Side-chain changes in a minibinder directed at a bacterial DUF488 protein

The target is a bacterial protein of the DUF488 family, and the sequence used here may be a single domain of it. Its site is formed by loops and helices, and combines hydrophobic and aromatic side chains with several arginines and lysines.

Target sequence: MNIQIKRIYTAPSPSDGTRILVDRLWPRGLKKEDAKIDFWAKDVTPSNELRKWYHEDMEHRWDEFQRRYQNELNEHHEQLEQLRGMMEDKKVTLLTAAKNELRNHVIILKQLLEK

Starting minibinder, 70 residues: QELTDDEYQNYLYYQLMKEFADENGGTATFDYDTGTITIPRDTFDDFYEVYYDDNEYLYDLFEESIRLIQ

The predicted pose of the binder on its target:
Amino acid sequence: MNIQIKRIYTAPSPSDGTRILVDRLWPRGLKKEDAKIDFWAKDVTPSNELRKWYHEDMEHRWDEFQRRYQNELNEHHEQLEQLRGMMEDKKVTLLTAAKNELRNHVIILKQLLEK
Amino acid sequence: QELTDDEYQNYLYYQLMKEFADENGGTATFDYDTGTITIPRDTFDDFYEVYYDDNEYLYDLFEESIRLIQ
Repeated sequence: MNIQIKRIYTAPSPSDGTRILVDRLWPRGLKKEDAKIDFWAKDVTPSNELRKWYHEDMEHRWDEFQRRYQNELNEHHEQLEQLRGMMEDKKVTLLTAAKNELRNHVIILKQLLEK
Repeated sequence: QELTDDEYQNYLYYQLMKEFADENGGTATFDYDTGTITIPRDTFDDFYEVYYDDNEYLYDLFEESIRLIQ
């Protein structure tokens, strides 16, 4: 499986393959036709409840955020299998607007999908 | 019923804001004629705190399309 992560604001490349947005919020300032998004995977993003909890103390809640987000993903099996079906035998790029490239939900999703 | 491209993008933002507001005891409405989102300021500020790191331009870019009420 060949999965990469890019910020949505980085220019699309033909080498990106299937481009999947994994954010609940549409990237501000980017038109739909310019984004070159093949699929908007809103249903595999962290819940509003989890985001509220995490944002109350992001410095100390990253490890538990990872565990809780993994639990949420496991409860959305059908959506995960839909995503895995798009990835079979294809290059895939997961896209996010998140600024923190080391601590974001897409890192966790990629690890789960690679298992 | 037919939205322009800009109004449709605002409608997508409204859908998430309405979901968030509904879960948190707030409210949000959308004007299909102008593409304008109406939402209480404190509800929007809470929403912004939750989604800021996914879109750092959220507050500044929305000021033209969002009507904040008391």

All structures and effects on binding described here come from computation, and none has been tested by experiment. Each mutant is made from, and compared with, the best design so far, called the parent sequence.

The change Q9G removes a side chain from the binder's first helix, where Gln9 rests against target Trp26 and hydrogen bonds to the backbone of target Leu30. Predicted affinity is far lower, and no reliable complex emerges. Glycine can replace neither contact and probably also weakens the helix.

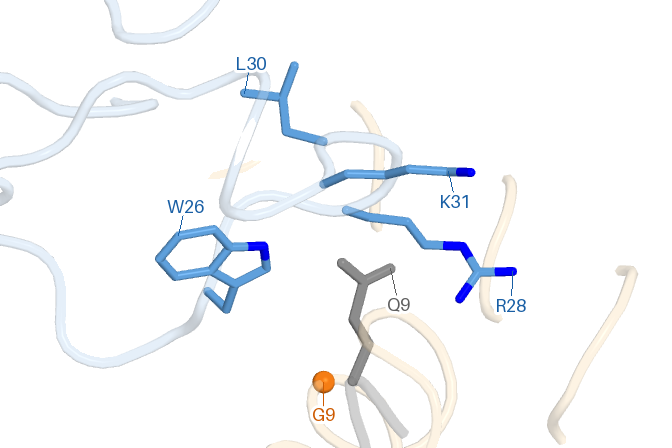
Q9G is shown with the old side chain in gray, the new residue in orange, and target Trp26, Arg28, Leu30 and Lys31 in blue. Here and below, any dashes link polar atoms that lie close in one sampled model; only those that persist from model to model count as bonds in the text.

In the binder's second helix, D54W replaces an aspartate that forms a salt bridge with target Arg51 while lying near the like charge of target Asp23. This is expected to hurt binding severely. The binder cannot be placed with confidence, perhaps because tryptophan gives up the ion pair and forces a bulky ring among charged groups.

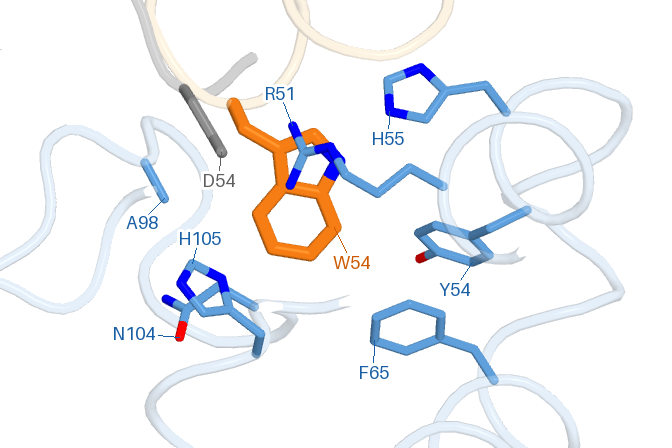
D54W is shown with target residues including Arg51, His55, Ala98 and His105.

The mutant L12A/Y13F/D54A alters the same aspartate and two positions in the first helix. Binder Leu12 touches target Trp40, while binder Tyr13 lies against target Leu25, Trp26 and Arg28 and hydrogen bonds to the Trp26 backbone. Predicted binding is greatly reduced, leaving no dependable pose. A smaller hydrophobic surface, the missing hydroxyl and the lost charge could each contribute.

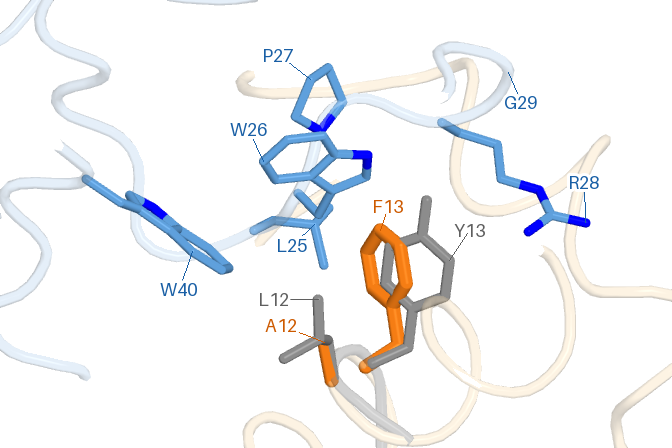
Y13F and L12A are laid onto the earlier pose, near target Leu25, Trp26, Arg28 and Trp40.

In L12E/L16F/E56Q, the original binder residues contact target Trp40 (from Leu12), Arg24 and Leu25 (from Leu16), and Lys99 (from Glu56). The mutant has much lower predicted affinity and no convincing bound arrangement. A charge against tryptophan or crowding by phenylalanine would be plausible causes, but the three changes cannot be separated.

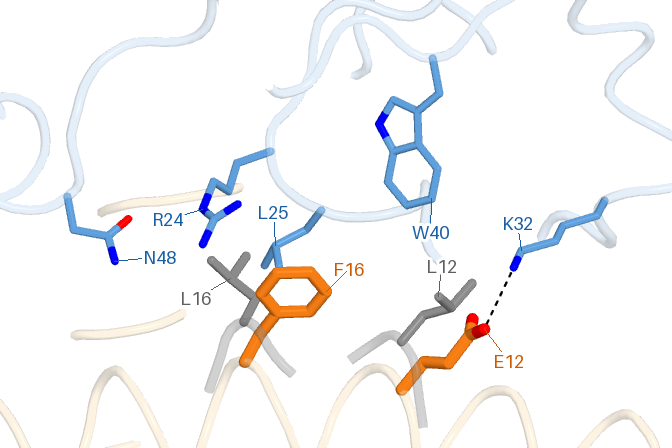
L16F and L12E appear with target Arg24, Leu25, Lys32, Trp40 and Asn48.

L58G strips the side chain from a leucine in the binder's third helix that meets target Leu25. Predicted binding is sharply reduced, and the binder's placement becomes uncertain. Glycine likely leaves a hydrophobic gap and makes the helix more flexible. The starting design remains the parent sequence.

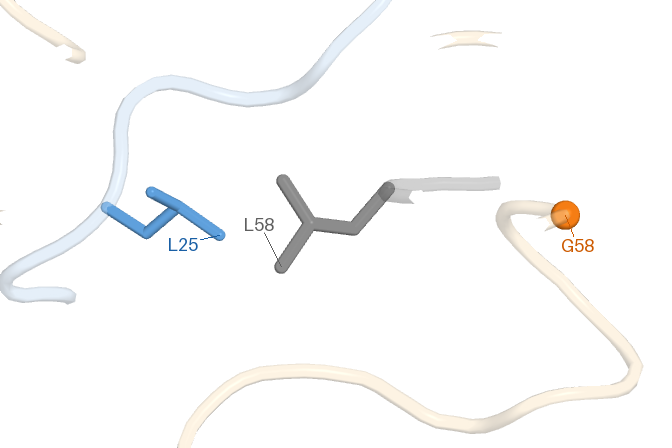
L58G is laid onto the earlier pose beside target Leu25.

L16V shortens the first-helix side chain that sits against target Arg24 and Leu25. Predicted affinity is higher, and this mutant becomes the parent sequence. Valine keeps both contacts, and binder Phe47 now reaches target Leu25. Binder Asp5 no longer lies near the like charge of target Glu33, although binder Val50 loses a backbone hydrogen bond to target Arg51. A compact hydrophobic residue may let the surfaces settle together, which would also fit the poor result of the mutant carrying phenylalanine here.

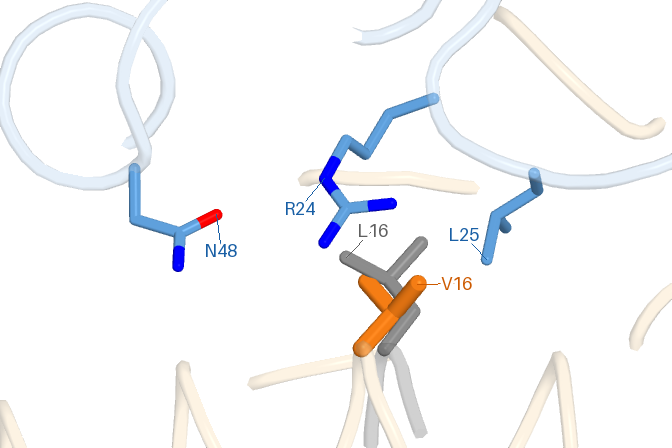
L16V is shown with target Arg24, Leu25 and Asn48.

D60S replaces a third-helix aspartate that only grazes target Arg28. Predicted binding is essentially unchanged, and the change is not kept. The serine hydrogen bonds to that arginine, and binder Asn55 gains a bond to its backbone. Such bonds may do little more than replace those made with water.

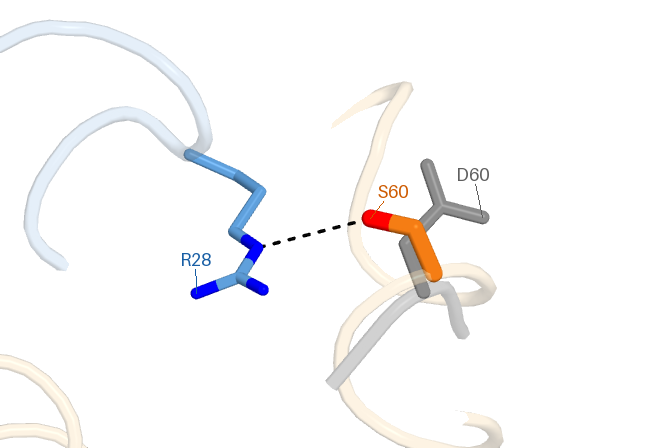
D60S appears beside target Arg28.

E49R reverses the charge of a second-helix residue whose backbone hydrogen bonds to target His55. The change is expected to hurt greatly, and it yields no trustworthy complex. A backbone contact does not explain this sensitivity, though added positive charge may be unfavorable near so basic a site.

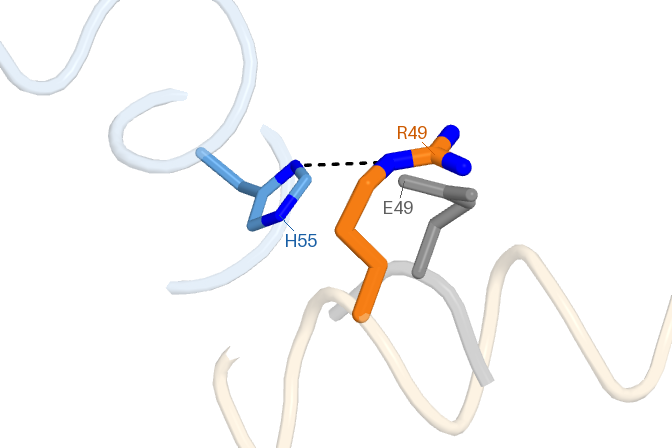
E49R appears beside target His55.

E23M/Y51M/D60I alters all three binder helices. Glu23 hydrogen bonds to target Asn48, and Asp60 brushes target Arg28. Binder Tyr51 fits against target Arg24, Leu25, Asn48 and Arg51, hydrogen bonding to the latter two. Predicted affinity is far lower. In a shifted pose, binder Met23 touches target Lys52, Met51 retains only target Leu25 and Arg51, and Ile60 has no stable partner. Binder Tyr13 and Tyr52 gain contacts, but the salt bridges to target Arg24 and Arg51 and a backbone bond to target Lys99 disappear. The original polar groups probably help hold the binder in register, although no single change can be blamed.

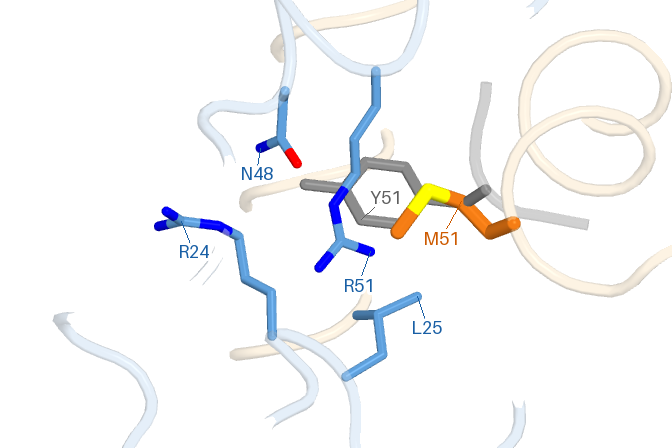
Y51M is shown among target Arg24, Leu25, Asn48 and Arg51.

V50E puts an acid in the second helix, where valine nestles against target Arg51, Lys52 and His55 and bonds to the histidine through its backbone. Predicted binding is strongly reduced, with no well-defined pose. Despite the positive charges nearby, this position seems to need nonpolar contact with the hydrocarbon stems of the arginine and lysine.

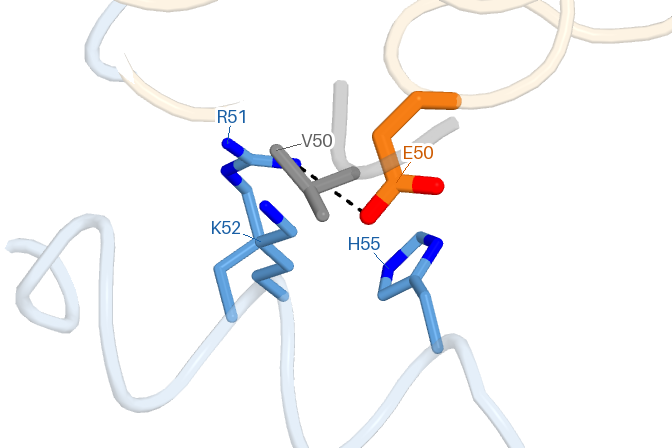
V50E is shown with target Arg51, Lys52 and His55.

E56N shortens and neutralizes a binder loop residue that, in the parent sequence, forms salt bridges with target Arg7 and Lys99. The result is a much lower predicted affinity. Asparagine scarcely reaches that lysine, binder Asn55 loses its bond to the target Trp26 backbone, and binder Tyr57 loses contact with target Tyr9 and Arg28. The ion pairs may therefore anchor the surrounding segment.

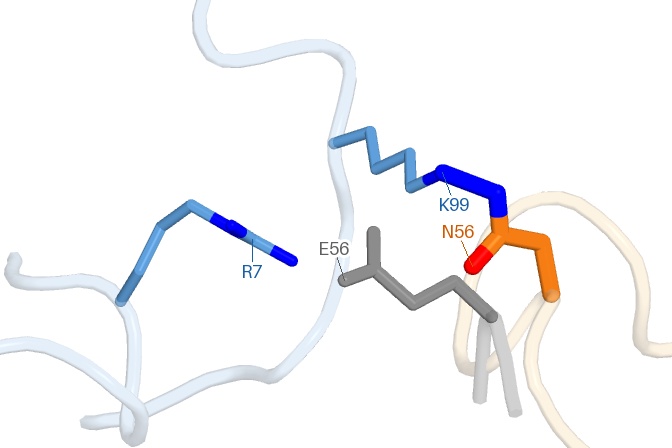
E56N appears with target Arg7 and Lys99.

E7K reverses a charge in the first helix, at a position with no lasting target contact. Predicted affinity stays about level, and the parent sequence is retained. Lysine also finds no partner, which suggests that a charge reversal can be tolerated away from the interface.

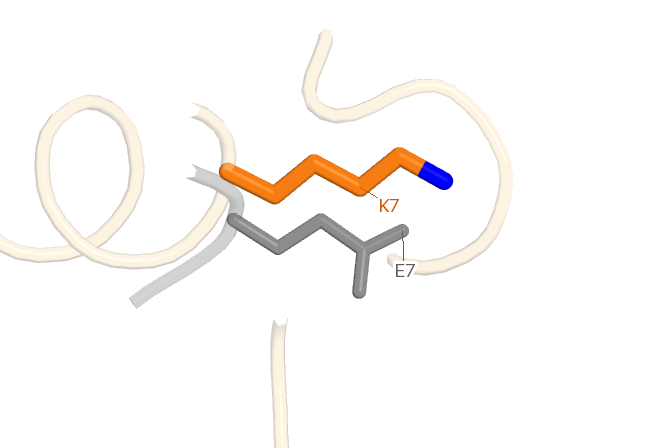
E7K is shown with no target residue close enough to draw.

In D53E/D54Q/D60H, three binder aspartates are replaced. Asp53 touches target His55 and shares a backbone hydrogen bond with target Lys99, Asp54 pairs with target Arg51, and Asp60 skims target Arg28. Together the changes are expected to hurt. Binder Glu53 takes over the salt bridge and touches target Ala98, but also approaches the like charge of target Asp23. Binder Gln54 contacts target Leu25 and Ala97 and bonds to the Leu25 backbone, while His60 makes no steady contact. The new interactions apparently fail to repay the rearrangement, in which binder Tyr13 also trades its packing against target Trp26 for Arg28.

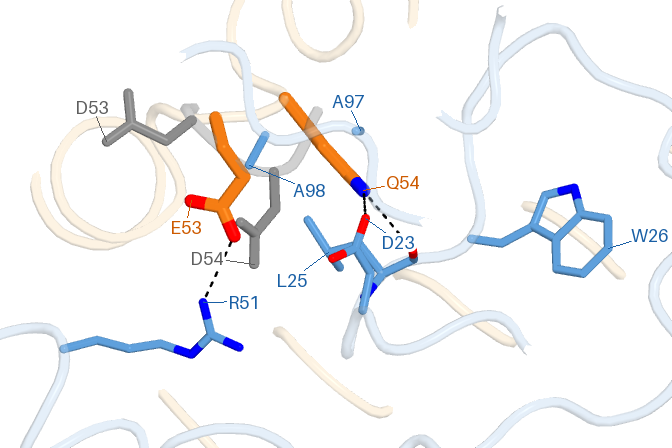
D54Q and D53E are shown with the old binder laid onto the new pose, near target Asp23, Leu25, Arg51, Ala97 and Ala98.

D5E lengthens an acidic side chain early in the first helix that has no persistent target contact in the parent sequence. Predicted binding is improved, and the change is carried forward alongside L16V. Glutamate lies against target Lys31 and hydrogen bonds to the backbone of target Lys32, so the extra methylene probably supplies the reach that aspartate lacks.

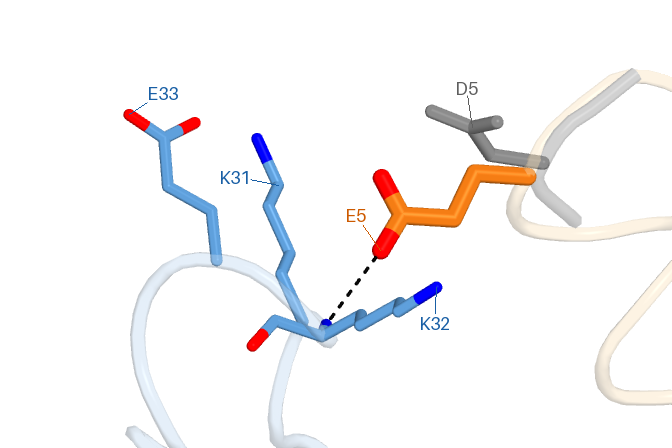
D5E is shown with target Lys31, Lys32 and Glu33.

D54E makes the same extension to the binder aspartate that pairs with target Arg51 near target Asp23. There is no appreciable difference in predicted affinity, and the mutant is not adopted. Glutamate keeps the salt bridge, touches target Asp23 and His105, and bonds to the backbone of target Arg24 and Leu25. These gains may be offset by pressing two acids together and by binder Tyr51 losing its packing against target Asn48.

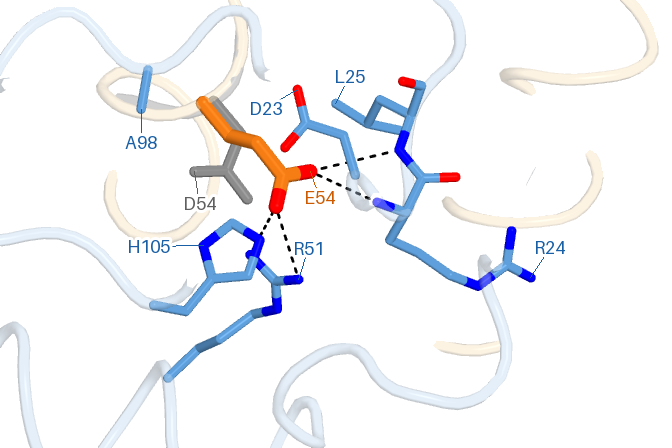
D54E appears among target Asp23, Arg24, Leu25, Arg51 and His105.

D54E/Y57G/I66V combines that extension with changes at binder Tyr57, which leans on target Tyr9 and Arg28 from the third helix, and binder Ile66, a strand residue without steady target contact. The combination is expected to help, and it becomes the parent sequence. Binder Glu54 again pairs with target Arg51 and touches target Asp23 and His105. Gly57 hardly meets target Arg28, and Val66 stays off the interface. Since D54E alone is neutral, the benefit presumably involves one or both of the other changes, but the contacts do not explain it.

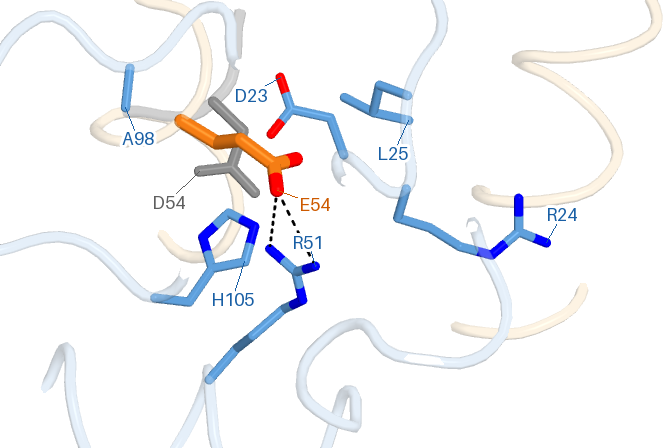
D54E, within the triple mutant, is shown with target Asp23, Arg51, Ala98 and His105.

N55S shrinks a binder loop residue that makes only glancing contact with target Trp26, Pro27, Arg28 and Ala97. Predicted binding is about the same, so asparagine stays. Serine just brushes target Leu25, and binder Ser65 gains a hydrogen bond to target Arg28. Neither residue at position 55 seems to contribute much in this background.

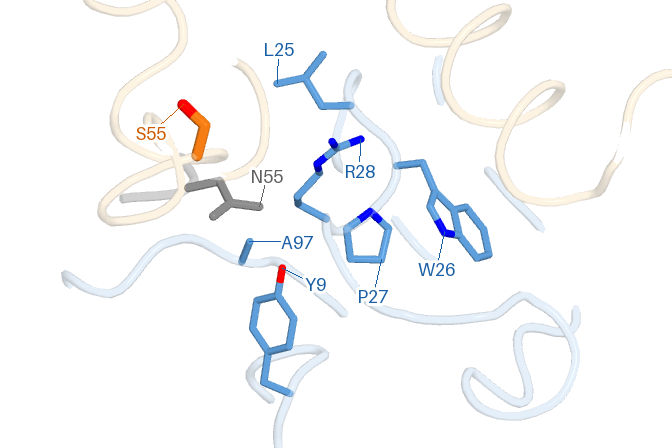
N55S is shown with target Leu25, Trp26, Pro27, Arg28 and Ala97.

The best design overall carries D5E/L16V/D54E/Y57G/I66V. Its predicted affinity is far higher than that of the starting design, and its interface is modeled with confidence.

Final sequence: QELTEDEYQNYLYYQVMKEFADENGGTATFDYDTGTITIPRDTFDDFYEVYYDENEGLYDLFEESVRLIQ

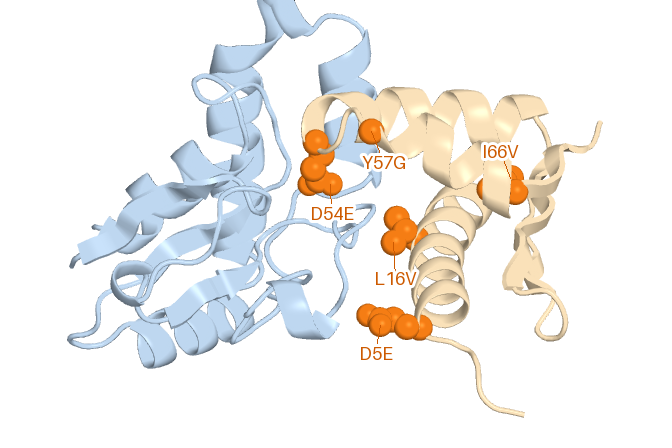
The whole final complex is shown with the target in pale blue, the binder in pale orange, and side chains that differ from the start as orange spheres.

The predictions favor a binder that surrounds target Leu25 and its neighbors with hydrophobic and aromatic side chains. On the binder, these are a compact valine at 16, Phe47, and tyrosines at 13 and 51 that also form hydrogen bonds. Binder Leu12 covers target Trp40, and binder Val50 lies against target Arg51 and Lys52. Around this center, the favored polar residues are Gln9, a glutamate at 5 long enough to reach target Lys31 and Lys32, and Glu23 facing target Asn48. Acids at binder positions 19, 54, 56 and 64 pair with target Arg24, Arg51, Lys99 and Arg28, respectively.

The predictions disfavor glycine at binder positions 9 and 58, although it is accepted at 57. They also argue against arginine at 49, glutamate at 50, a bulky ring at 54 and a short neutral residue at 56. Extra hydrogen bonds alone do not reliably raise predicted affinity, and negative charge appears to suit this basic site where it reaches a partner without displacing nonpolar packing.